User: The target is a bacterial bAvd-like domain-containing protein.

Target sequence: MSLDKLQVYTKTSDYMCWLFPITTAFPKAQRFVLAQRIENTVLSIIECIIESNASRQKVPLIRQALTKLEVLQVLMRFAKDQRFVSLKQYEISSQRLAEIGRLLGGWMRQARQHESRSNPHAQSKPLGGQFGNPG

Starting nanobody, numbered sequentially along the chain: QVQLQESGGGLVQPGGSLRLSCAASGSISDILVTGWYRQPPGKQREWVATISSGGTTHYADSVKGRFAISRDNAKNTVYLQMNDLKPEDTAVYYCNAFSLRQRSWGQGTQVTVSS

This is the structural model for those sequences.
Amino acid sequence: MSLDKLQVYTKTSDYMCWLFPITTAFPKAQRFVLAQRIENTVLSIIECIIESNASRQKVPLIRQALTKLEVLQVLMRFAKDQRFVSLKQYEISSQRLAEIGRLLGGWMRQARQHESRSNPHAQSKPLGGQFGNPG
Amino acid sequence: QVQLQESGGGLVQPGGSLRLSCAASGSISDILVTGWYRQPPGKQREWVATISSGGTTHYADSVKGRFAISRDNAKNTVYLQMNDLKPEDTAVYYCNAFSLRQRSWGQGTQVTVSS
Repeated sequence: MSLDKLQVYTKTSDYMCWLFPITTAFPKAQRFVLAQRIENTVLSIIECIIESNASRQKVPLIRQALTKLEVLQVLMRFAKDQRFVSLKQYEISSQRLAEIGRLLGGWMRQARQHESRSNPHAQSKPLGGQFGNPG
Repeated sequence: QVQLQESGGGLVQPGGSLRLSCAASGSISDILVTGWYRQPPGKQREWVATISSGGTTHYADSVKGRFAISRDNAKNTVYLQMNDLKPEDTAVYYCNAFSLRQRSWGQGTQVTVSS
């Protein structure tokens, strides 16, 4: 599927466009390390999405993206606690990440159903007819 | 590595227009987000506008309706059209790009709006 038609990709890309100006404004010192970690975590999620879109074995990659999303939520909470992001920015981030999480979860359920259909049980070994393909 | 070079800065009267260009070289296919930032004299660098690889744009409130970011993928170039310029827009303007591997900055181009 084209990345531009994959909703989880477009929503994550839009989140990145919204977030990165904010993290760029973090102070340089110790707090700059947090901004870099946040940015790299978002980029890792994008990488998992791109790789999953190109893979026949999607479930492990989507699960990895979900794990990185949880890390990102923790990092954004730290940024709010340190006042590098405002409470309003943190609320917007949480809403957008929740949406991305729901999209990843739905995609993983779809991928698991497809993998189950691609791996038929032993009971399907006879050709029940010329067109007895699992479906 | 992605290298960025800005151009199009200069001296302009209030109410005038300029178009900044940011040409990218190197491994451009990995660029996910590009944007413009500016540093006014004696102030911190501040965000101006961003554009995603999919074409979604965002603007700082101070420039909404006056500035427009766009990109030309064939030329590997991002533009900032700046209209109705004000003395407060005087700054060094920097291009920035995020790829999967790293963040890159240009050297900056000076924009001066003289009253």

Model: All structures and binding changes here are computational predictions, not experimental observations.

User: What does p.Leu32Tyr + p.Val33Asn + p.Phe98Met do to the nanobody?

Model: Predicted affinity is lower, so the starting design remains the baseline. In CDR1, Leu32 originally rests against target Met16 and Ile46, and Val33 against Met16 and Cys17. Phe98 in CDR3 meets target Phe20 and Glu39. The mutant has no reliable pose. Disturbing these largely hydrophobic contacts may be the cost, but no single edit can be blamed.

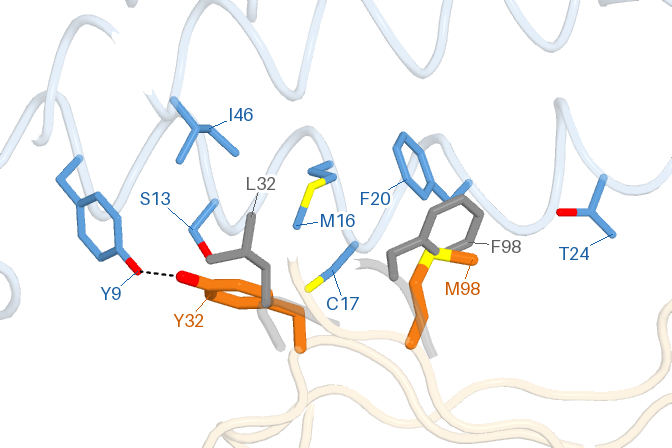
Edits p.Leu32Tyr and p.Phe98Met near target Met16, Phe20 and Ile46, with old side chains gray, new ones orange and target residues blue. Dashes in these pictures mark polar contacts in a single prediction; some don't hold up in repeat predictions, and the text doesn't count them.

User: How about p.Gly54Leu + p.His58Tyr + p.Arg103Glu?

Model: This is predicted to boost binding greatly, and it becomes the baseline. In CDR2, Gly54 has no lasting contact, whereas leucine reaches target Asp4, Tyr9 and Thr10. Tyr58 keeps the histidine's contact with target Cys17, adds Trp18 and hydrogen-bonds to Arg96. In CDR3, Arg103 gives up its hydrogen bond to target Thr24 and salt bridge to Glu39, and the glutamate pairs with target Arg31 instead. The broader CDR2 surface plausibly helps, though the edits share the credit.

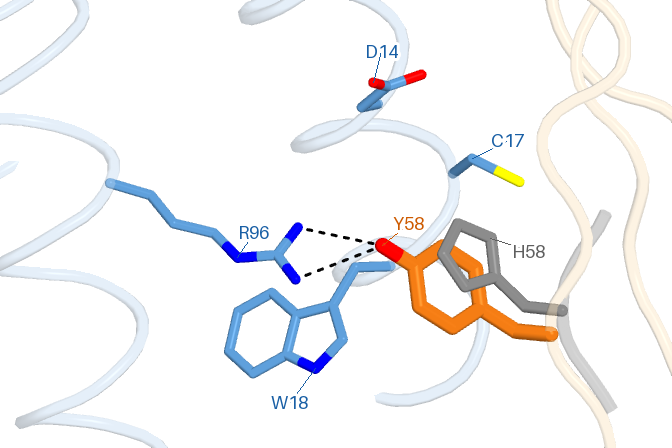
Edit p.His58Tyr with target Asp14, Cys17, Trp18 and Arg96.

User: And p.Leu54Pro + p.Leu100Phe?

Model: Predicted binding is sharply reduced, and the baseline stays. Leu54 loses the side chain that covers target Asp4, Tyr9 and Thr10, while an aromatic ring replaces CDR3's Leu100 beside target Ile46 and Glu47. Proline could also strain CDR2, but the mutant's placement is too uncertain to tell.

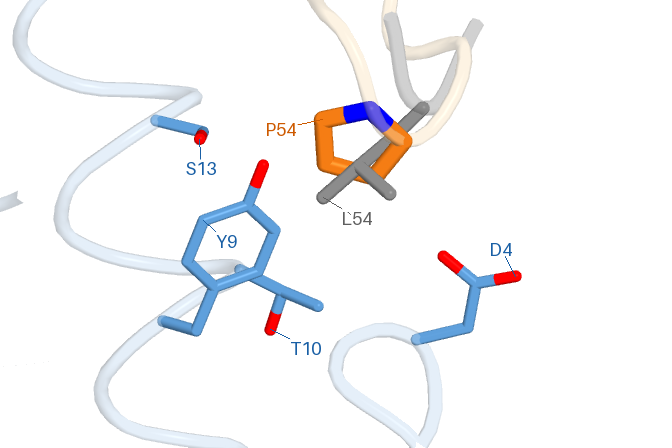
Edit p.Leu54Pro with target Asp4, Tyr9, Thr10 and Ser13.

User: What happens with p.Leu32Asn + p.Leu54Gly?

Model: The pair is predicted to destabilize the complex severely and is dropped. No dependable pose emerges. Asparagine is a polar substitute for a leucine touching target Met16 and Ile46, and glycine has nothing to lay against Tyr9, so lost hydrophobic packing is a likely cause.

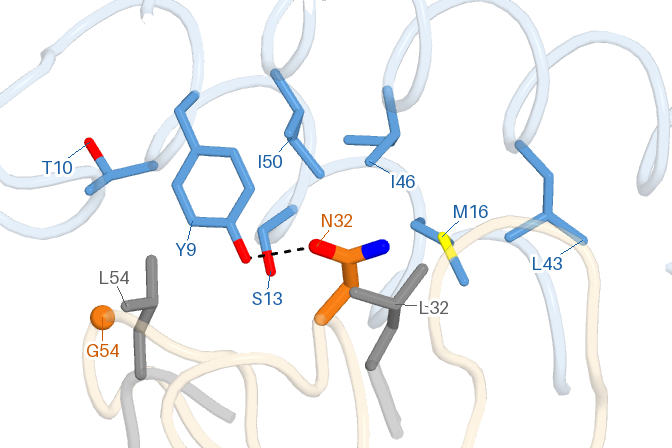
Edits p.Leu32Asn and p.Leu54Gly near target Tyr9, Thr10, Met16 and Ile46.

User: What about p.Ser53Asp?

Model: Predicted affinity is higher, and the edit joins the baseline. Ser53 in CDR2 only grazes target Tyr9. Aspartate sits against that residue and hydrogen-bonds to both it and Ser13. A carboxylate reaches farther than serine's hydroxyl and is a good acceptor, which probably suits these hydroxyl-bearing target residues.

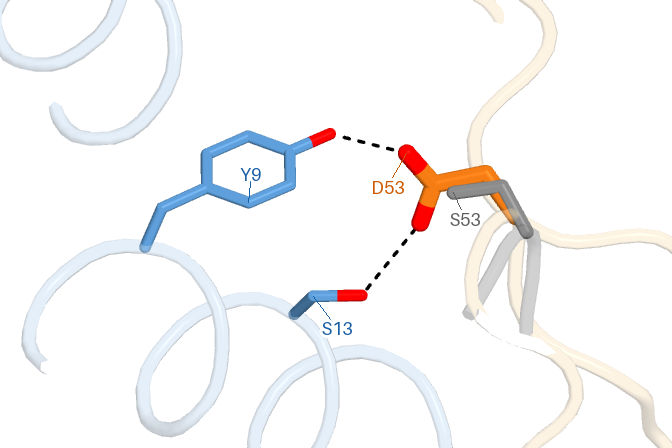
Edit p.Ser53Asp with target Tyr9 and Ser13.

User: How does p.Ser99Ile fare?

Model: It is predicted to diminish binding greatly and is not kept. Either residue at this CDR3 position only brushes target Leu43. Elsewhere, framework Tyr37 gains contact with target Pro21, while the nanobody's Asp53 loses its packing against Tyr9. These small changes don't explain so large a drop.

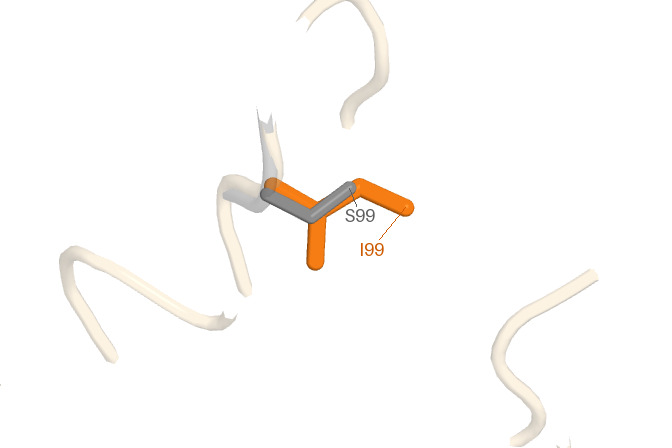
Edit p.Ser99Ile, with no target residue near enough to draw.

User: And p.Val33Pro + p.Ser99Arg?

Model: Predicted affinity is much lower, leaving the baseline as it is. Proline replaces the valine lying against target Met16 and Cys17, and a long, charged arginine replaces a serine that hardly reaches Leu43. Either could disturb its loop, but there is no trustworthy pose to check.

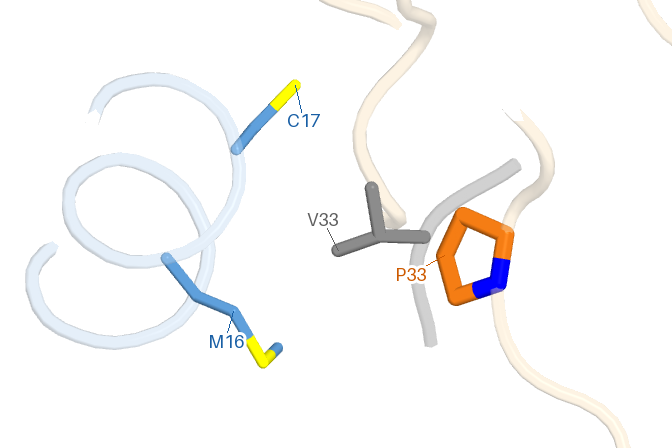
Edit p.Val33Pro overlaid on the baseline's pose, with target Met16 and Cys17.

User: What comes of p.Leu54Asn + p.Thr56Gly + p.Phe98Arg?

Model: Predicted binding is greatly reduced, so none is retained. Asn54 keeps target Thr10 but loses Asp4 and Tyr9. Gly56 skims Asp14, whereas threonine also skims Cys17. Arg98 still meets target Phe20 and forms a salt bridge with Glu39, and the nanobody's Glu103 no longer sits close to that like charge. However, Ser52 loses target Cys17. The more favorable charges apparently cannot offset the lost packing.

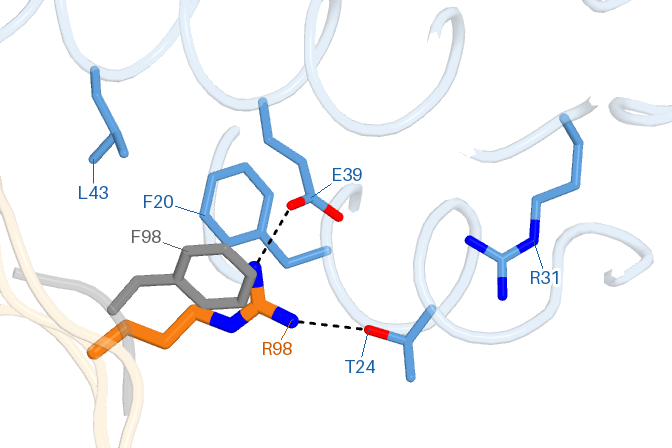
Edit p.Phe98Arg with target Phe20, Thr24, Arg31, Glu39 and Leu43.

User: What about p.Thr56Ser + p.Gln102Gly?

Model: These are predicted to stabilize the complex, and both enter the baseline. Where Thr56 in CDR2 makes only glancing contacts, serine hydrogen-bonds to target Asp14. Gln102 in CDR3 has no consistent partner, and glycine just reaches target Leu43. The nanobody's Val33 also gains target Phe20. The smaller residues may let the loops settle better, though their contributions can't be separated.

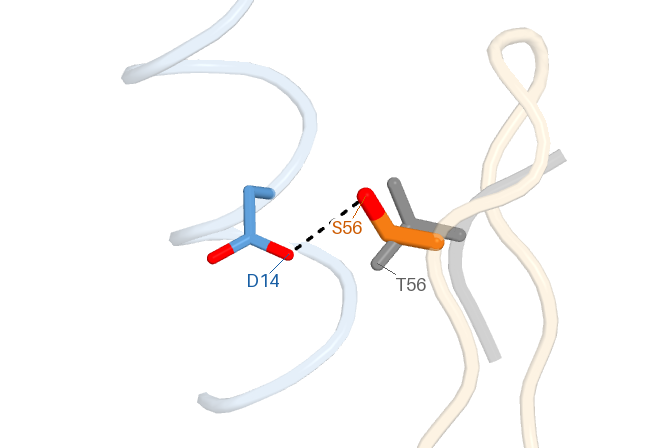
Edit p.Thr56Ser with target Asp14.

User: And p.Thr50Tyr?

Model: Predicted binding is essentially unchanged, so the baseline keeps threonine. Thr50 in CDR2 hydrogen-bonds to the backbone of target Cys17 and touches Pro21. Tyrosine trades that bond for packing across Cys17, Phe20 and Pro21. Leu32 gains contact with target Ile46, and Tyr37 a hydrogen bond to Thr24. Meanwhile Val33 loses target Phe20, Ser52 loses Cys17, and Asp53 loses its bond to Ser13. Gains and losses seem to cancel.

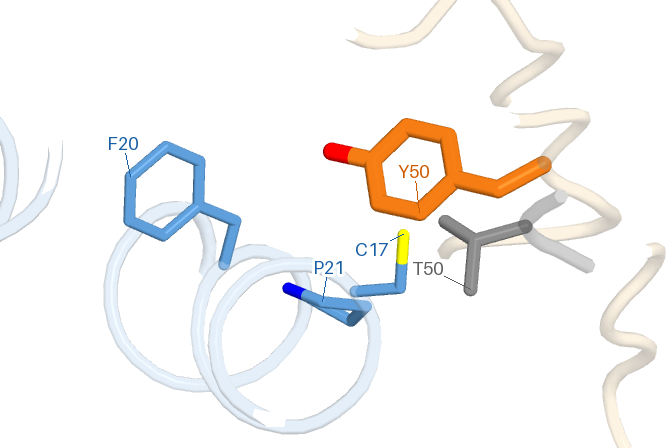
Edit p.Thr50Tyr with target Cys17, Phe20 and Pro21.

User: What does p.Leu100Phe do alone?

Model: It is predicted to diminish binding, and leucine stays. Leu100 now lies against target Glu47 and Ile50. Phenylalanine adds Leu43 and Ile46, but the nanobody's Val33 loses target Phe20. The ring may alter how the neighboring loop sits, so touching more of the target need not mean fitting it better.

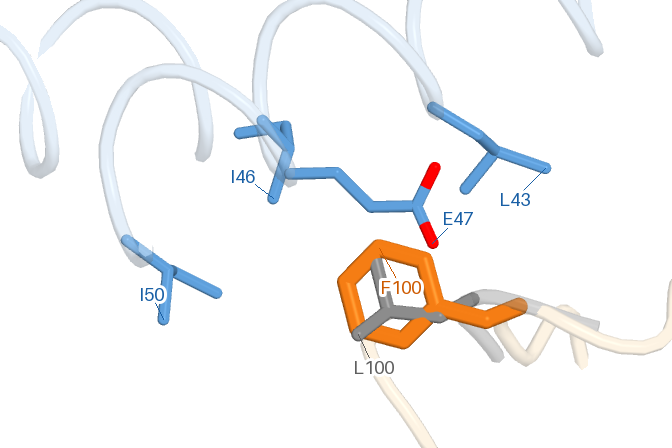
Edit p.Leu100Phe with target Leu43, Ile46, Glu47 and Ile50.

User: How about p.Val33Pro + p.Asp53Pro + p.Tyr58His?

Model: Predicted affinity falls steeply, and the mutant is set aside. Its pose is unresolved. The edits remove Val33 from target Met16, Cys17 and Phe20, the carboxylate that bonds to Tyr9 and Ser13, and the tyrosine that bonds to Asp14 and Arg96. Any of these losses could matter, as could backbone strain from the prolines.

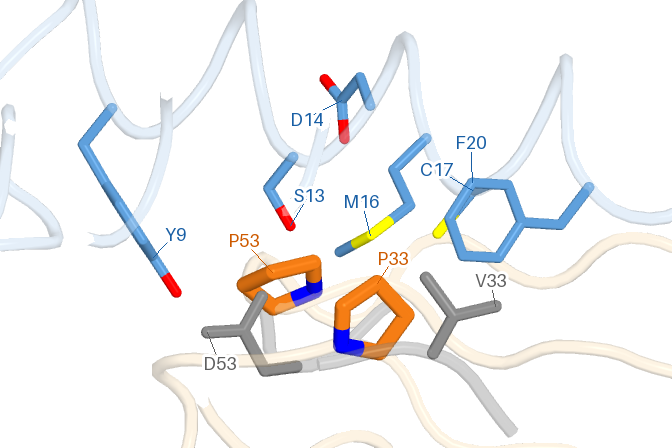
Edits p.Val33Pro and p.Asp53Pro near target Tyr9, Ser13, Met16, Cys17 and Phe20.

User: And p.Ser99His?

Model: Predicted binding is about the same, and serine is retained. Histidine likewise makes only marginal contact with target Leu43. Since this larger residue is tolerated, size alone cannot explain isoleucine's result. Its branching near the backbone may suit the loop poorly.

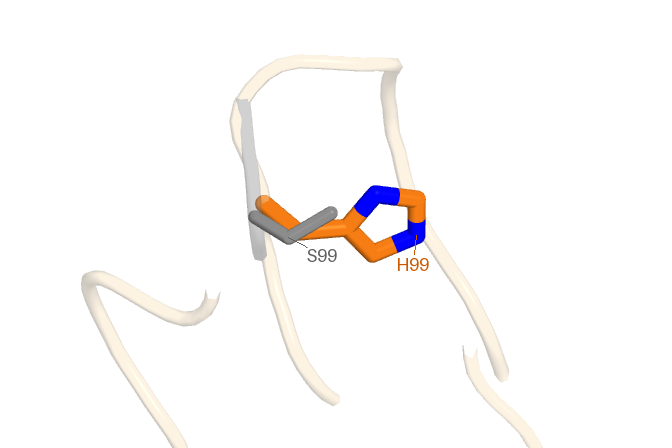
Edit p.Ser99His, with no target residue within drawing range.

User: What happens with p.Thr50Arg?

Model: It is predicted to destabilize the complex strongly and is not adopted. Arginine replaces the hydroxyl that bonds to target Cys17's backbone, and no credible pose results. Tyrosine also gives up that bond and is bulky, yet is tolerated, so the likelier problem is a charge against the nonpolar surface around target Pro21.

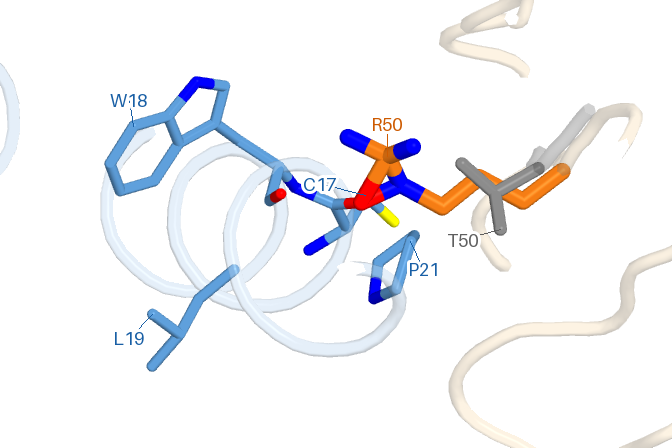
Edit p.Thr50Arg with target Cys17, Trp18, Leu19 and Pro21.

User: What about p.Leu100Tyr?

Model: Predicted binding is much reduced, so the baseline holds. Tyrosine keeps target Glu47 but loses Ile50, and Val33 again loses target Phe20. The nanobody's Thr50 now just leans against Cys17, without its backbone hydrogen bond or its Pro21 contact. Both aromatics seem to unsettle the wider interface, and the hydroxyl may fit especially badly near the target's isoleucines.

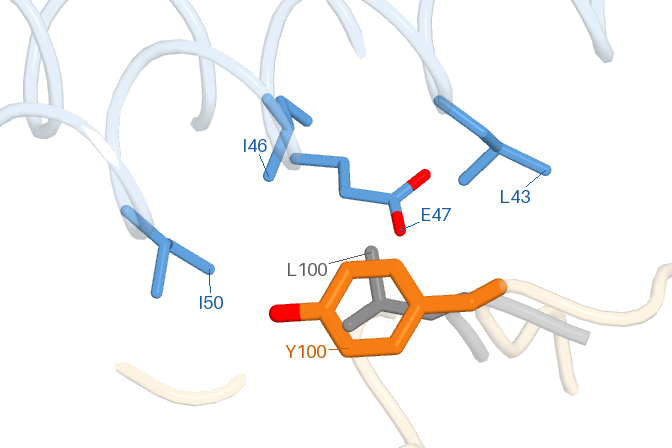
Edit p.Leu100Tyr with target Leu43, Ile46, Glu47 and Ile50.

User: And p.Phe98His?

Model: Predicted affinity is far lower, and phenylalanine stays. Histidine keeps target Phe20 but loses Glu39, and the nanobody shifts. Thr50 loses its bond to target Cys17 and its contact with Pro21, and Ser52 also comes off Cys17. This suggests that the larger, nonpolar ring helps position the whole binder.

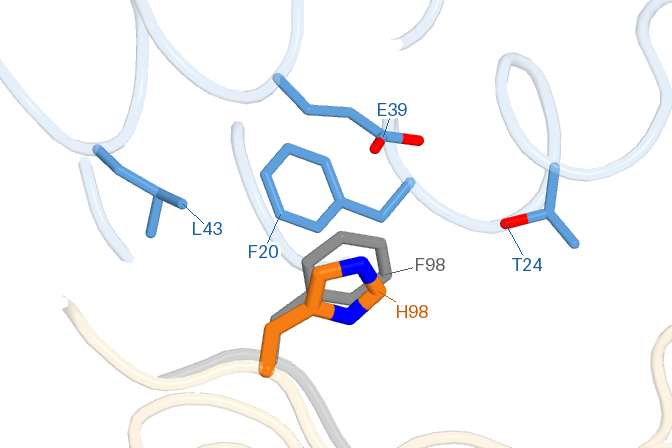
Edit p.Phe98His with target Phe20, Thr24, Glu39 and Leu43.

User: How does p.Leu32Arg + p.Ser52Ala fare?

Model: The pair is predicted to diminish binding heavily and is discarded. Arginine brings a charge to where leucine meets target Met16, and alanine removes the hydroxyl of a CDR2 serine beside Cys17. The charge is a plausible culprit, but the pose is uncertain and neither edit is tested alone.

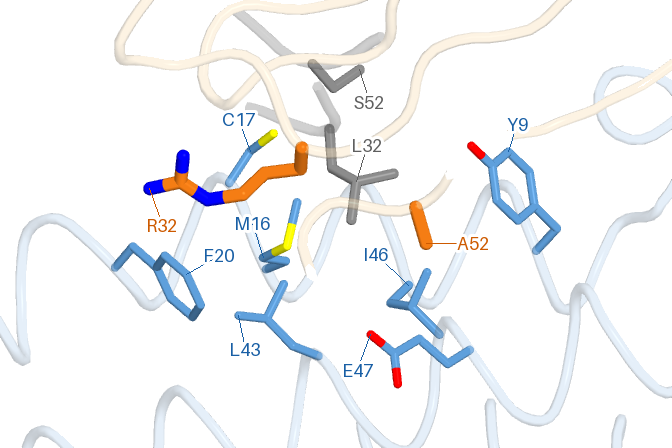
Edits p.Leu32Arg and p.Ser52Ala near target Tyr9, Met16, Cys17 and Ile46.

User: What does p.Leu54Gly + p.Tyr58His do?

Model: Predicted binding is greatly reduced, and the baseline stands. Gly54 loses target Asp4, Tyr9 and Thr10 and only grazes Ser13. His58 keeps Cys17 but loses Trp18 and the hydrogen bonds to Asp14 and Arg96. Val33 also loses target Phe20, Thr50 loses Pro21, and Asp53 loses its bond to Ser13. Both edits restore starting residues while Glu103 remains, so Leu54 and Tyr58 appear important, at least as a pair.

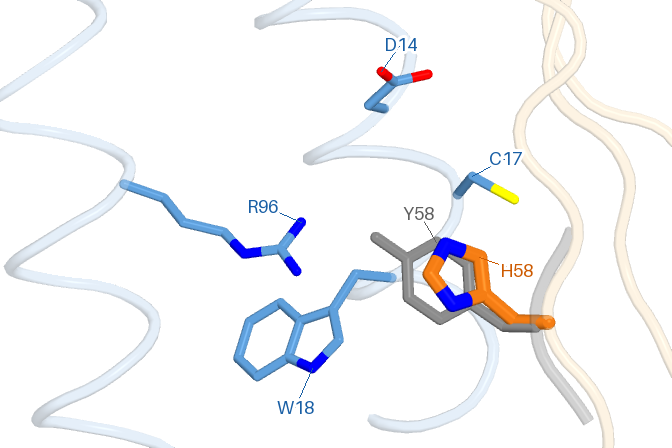
Edit p.Tyr58His with target Asp14, Cys17, Trp18 and Arg96.

User: Which design is best overall?

Model: It is the baseline carrying p.Ser53Asp + p.Gly54Leu + p.Thr56Ser + p.His58Tyr + p.Gln102Gly + p.Arg103Glu. Its predicted affinity is much higher than the starting design's, and its interface is modelled with confidence.

Its sequence is: QVQLQESGGGLVQPGGSLRLSCAASGSISDILVTGWYRQPPGKQREWVATISDLGSTYYADSVKGRFAISRDNAKNTVYLQMNDLKPEDTAVYYCNAFSLRGESWGQGTQVTVSS

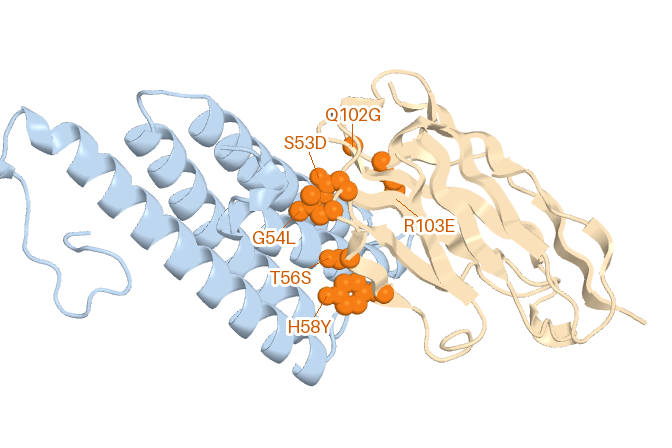
The whole final complex, with the target pale blue, the nanobody pale orange and side chains that differ from the start as orange spheres.

User: What does this target want from a binder?

Model: The predictions favor a close, largely nonpolar fit against its helices, bordered by hydrogen bonds. Binder Leu32 and Val33 cover the patch formed by target Met16, Cys17 and Phe20, though they are only ever changed alongside other residues. Position 98 favors phenylalanine against target Phe20 and Glu39, and position 100 favors leucine against Glu47 and Ile50. Framework Trp47 meets target Pro21, while Tyr37 and Trp105 meet Thr24.

In CDR2, the predictions favor an acceptor such as Asp53 for target Tyr9 and Ser13, and a hydrophobic Leu54 over Tyr9 and Thr10. They also favor Tyr58, which lies against target Cys17 and Trp18 and bonds to Asp14 and Arg96. A small hydroxyl at 56 reaches Asp14, and position 50 accepts threonine or tyrosine. Ser56, Gly102 and Glu103 belong to improved combinations, but their individual value is unknown.

The predictions argue against arginine at 50, histidine at 98, isoleucine at 99, and phenylalanine or tyrosine at 100. Combinations that put proline into CDR1 or CDR2, or replace Leu32 or Leu54 with polar residues, also fare poorly. An added contact or salt bridge is no assurance of better predicted binding when packing is lost elsewhere.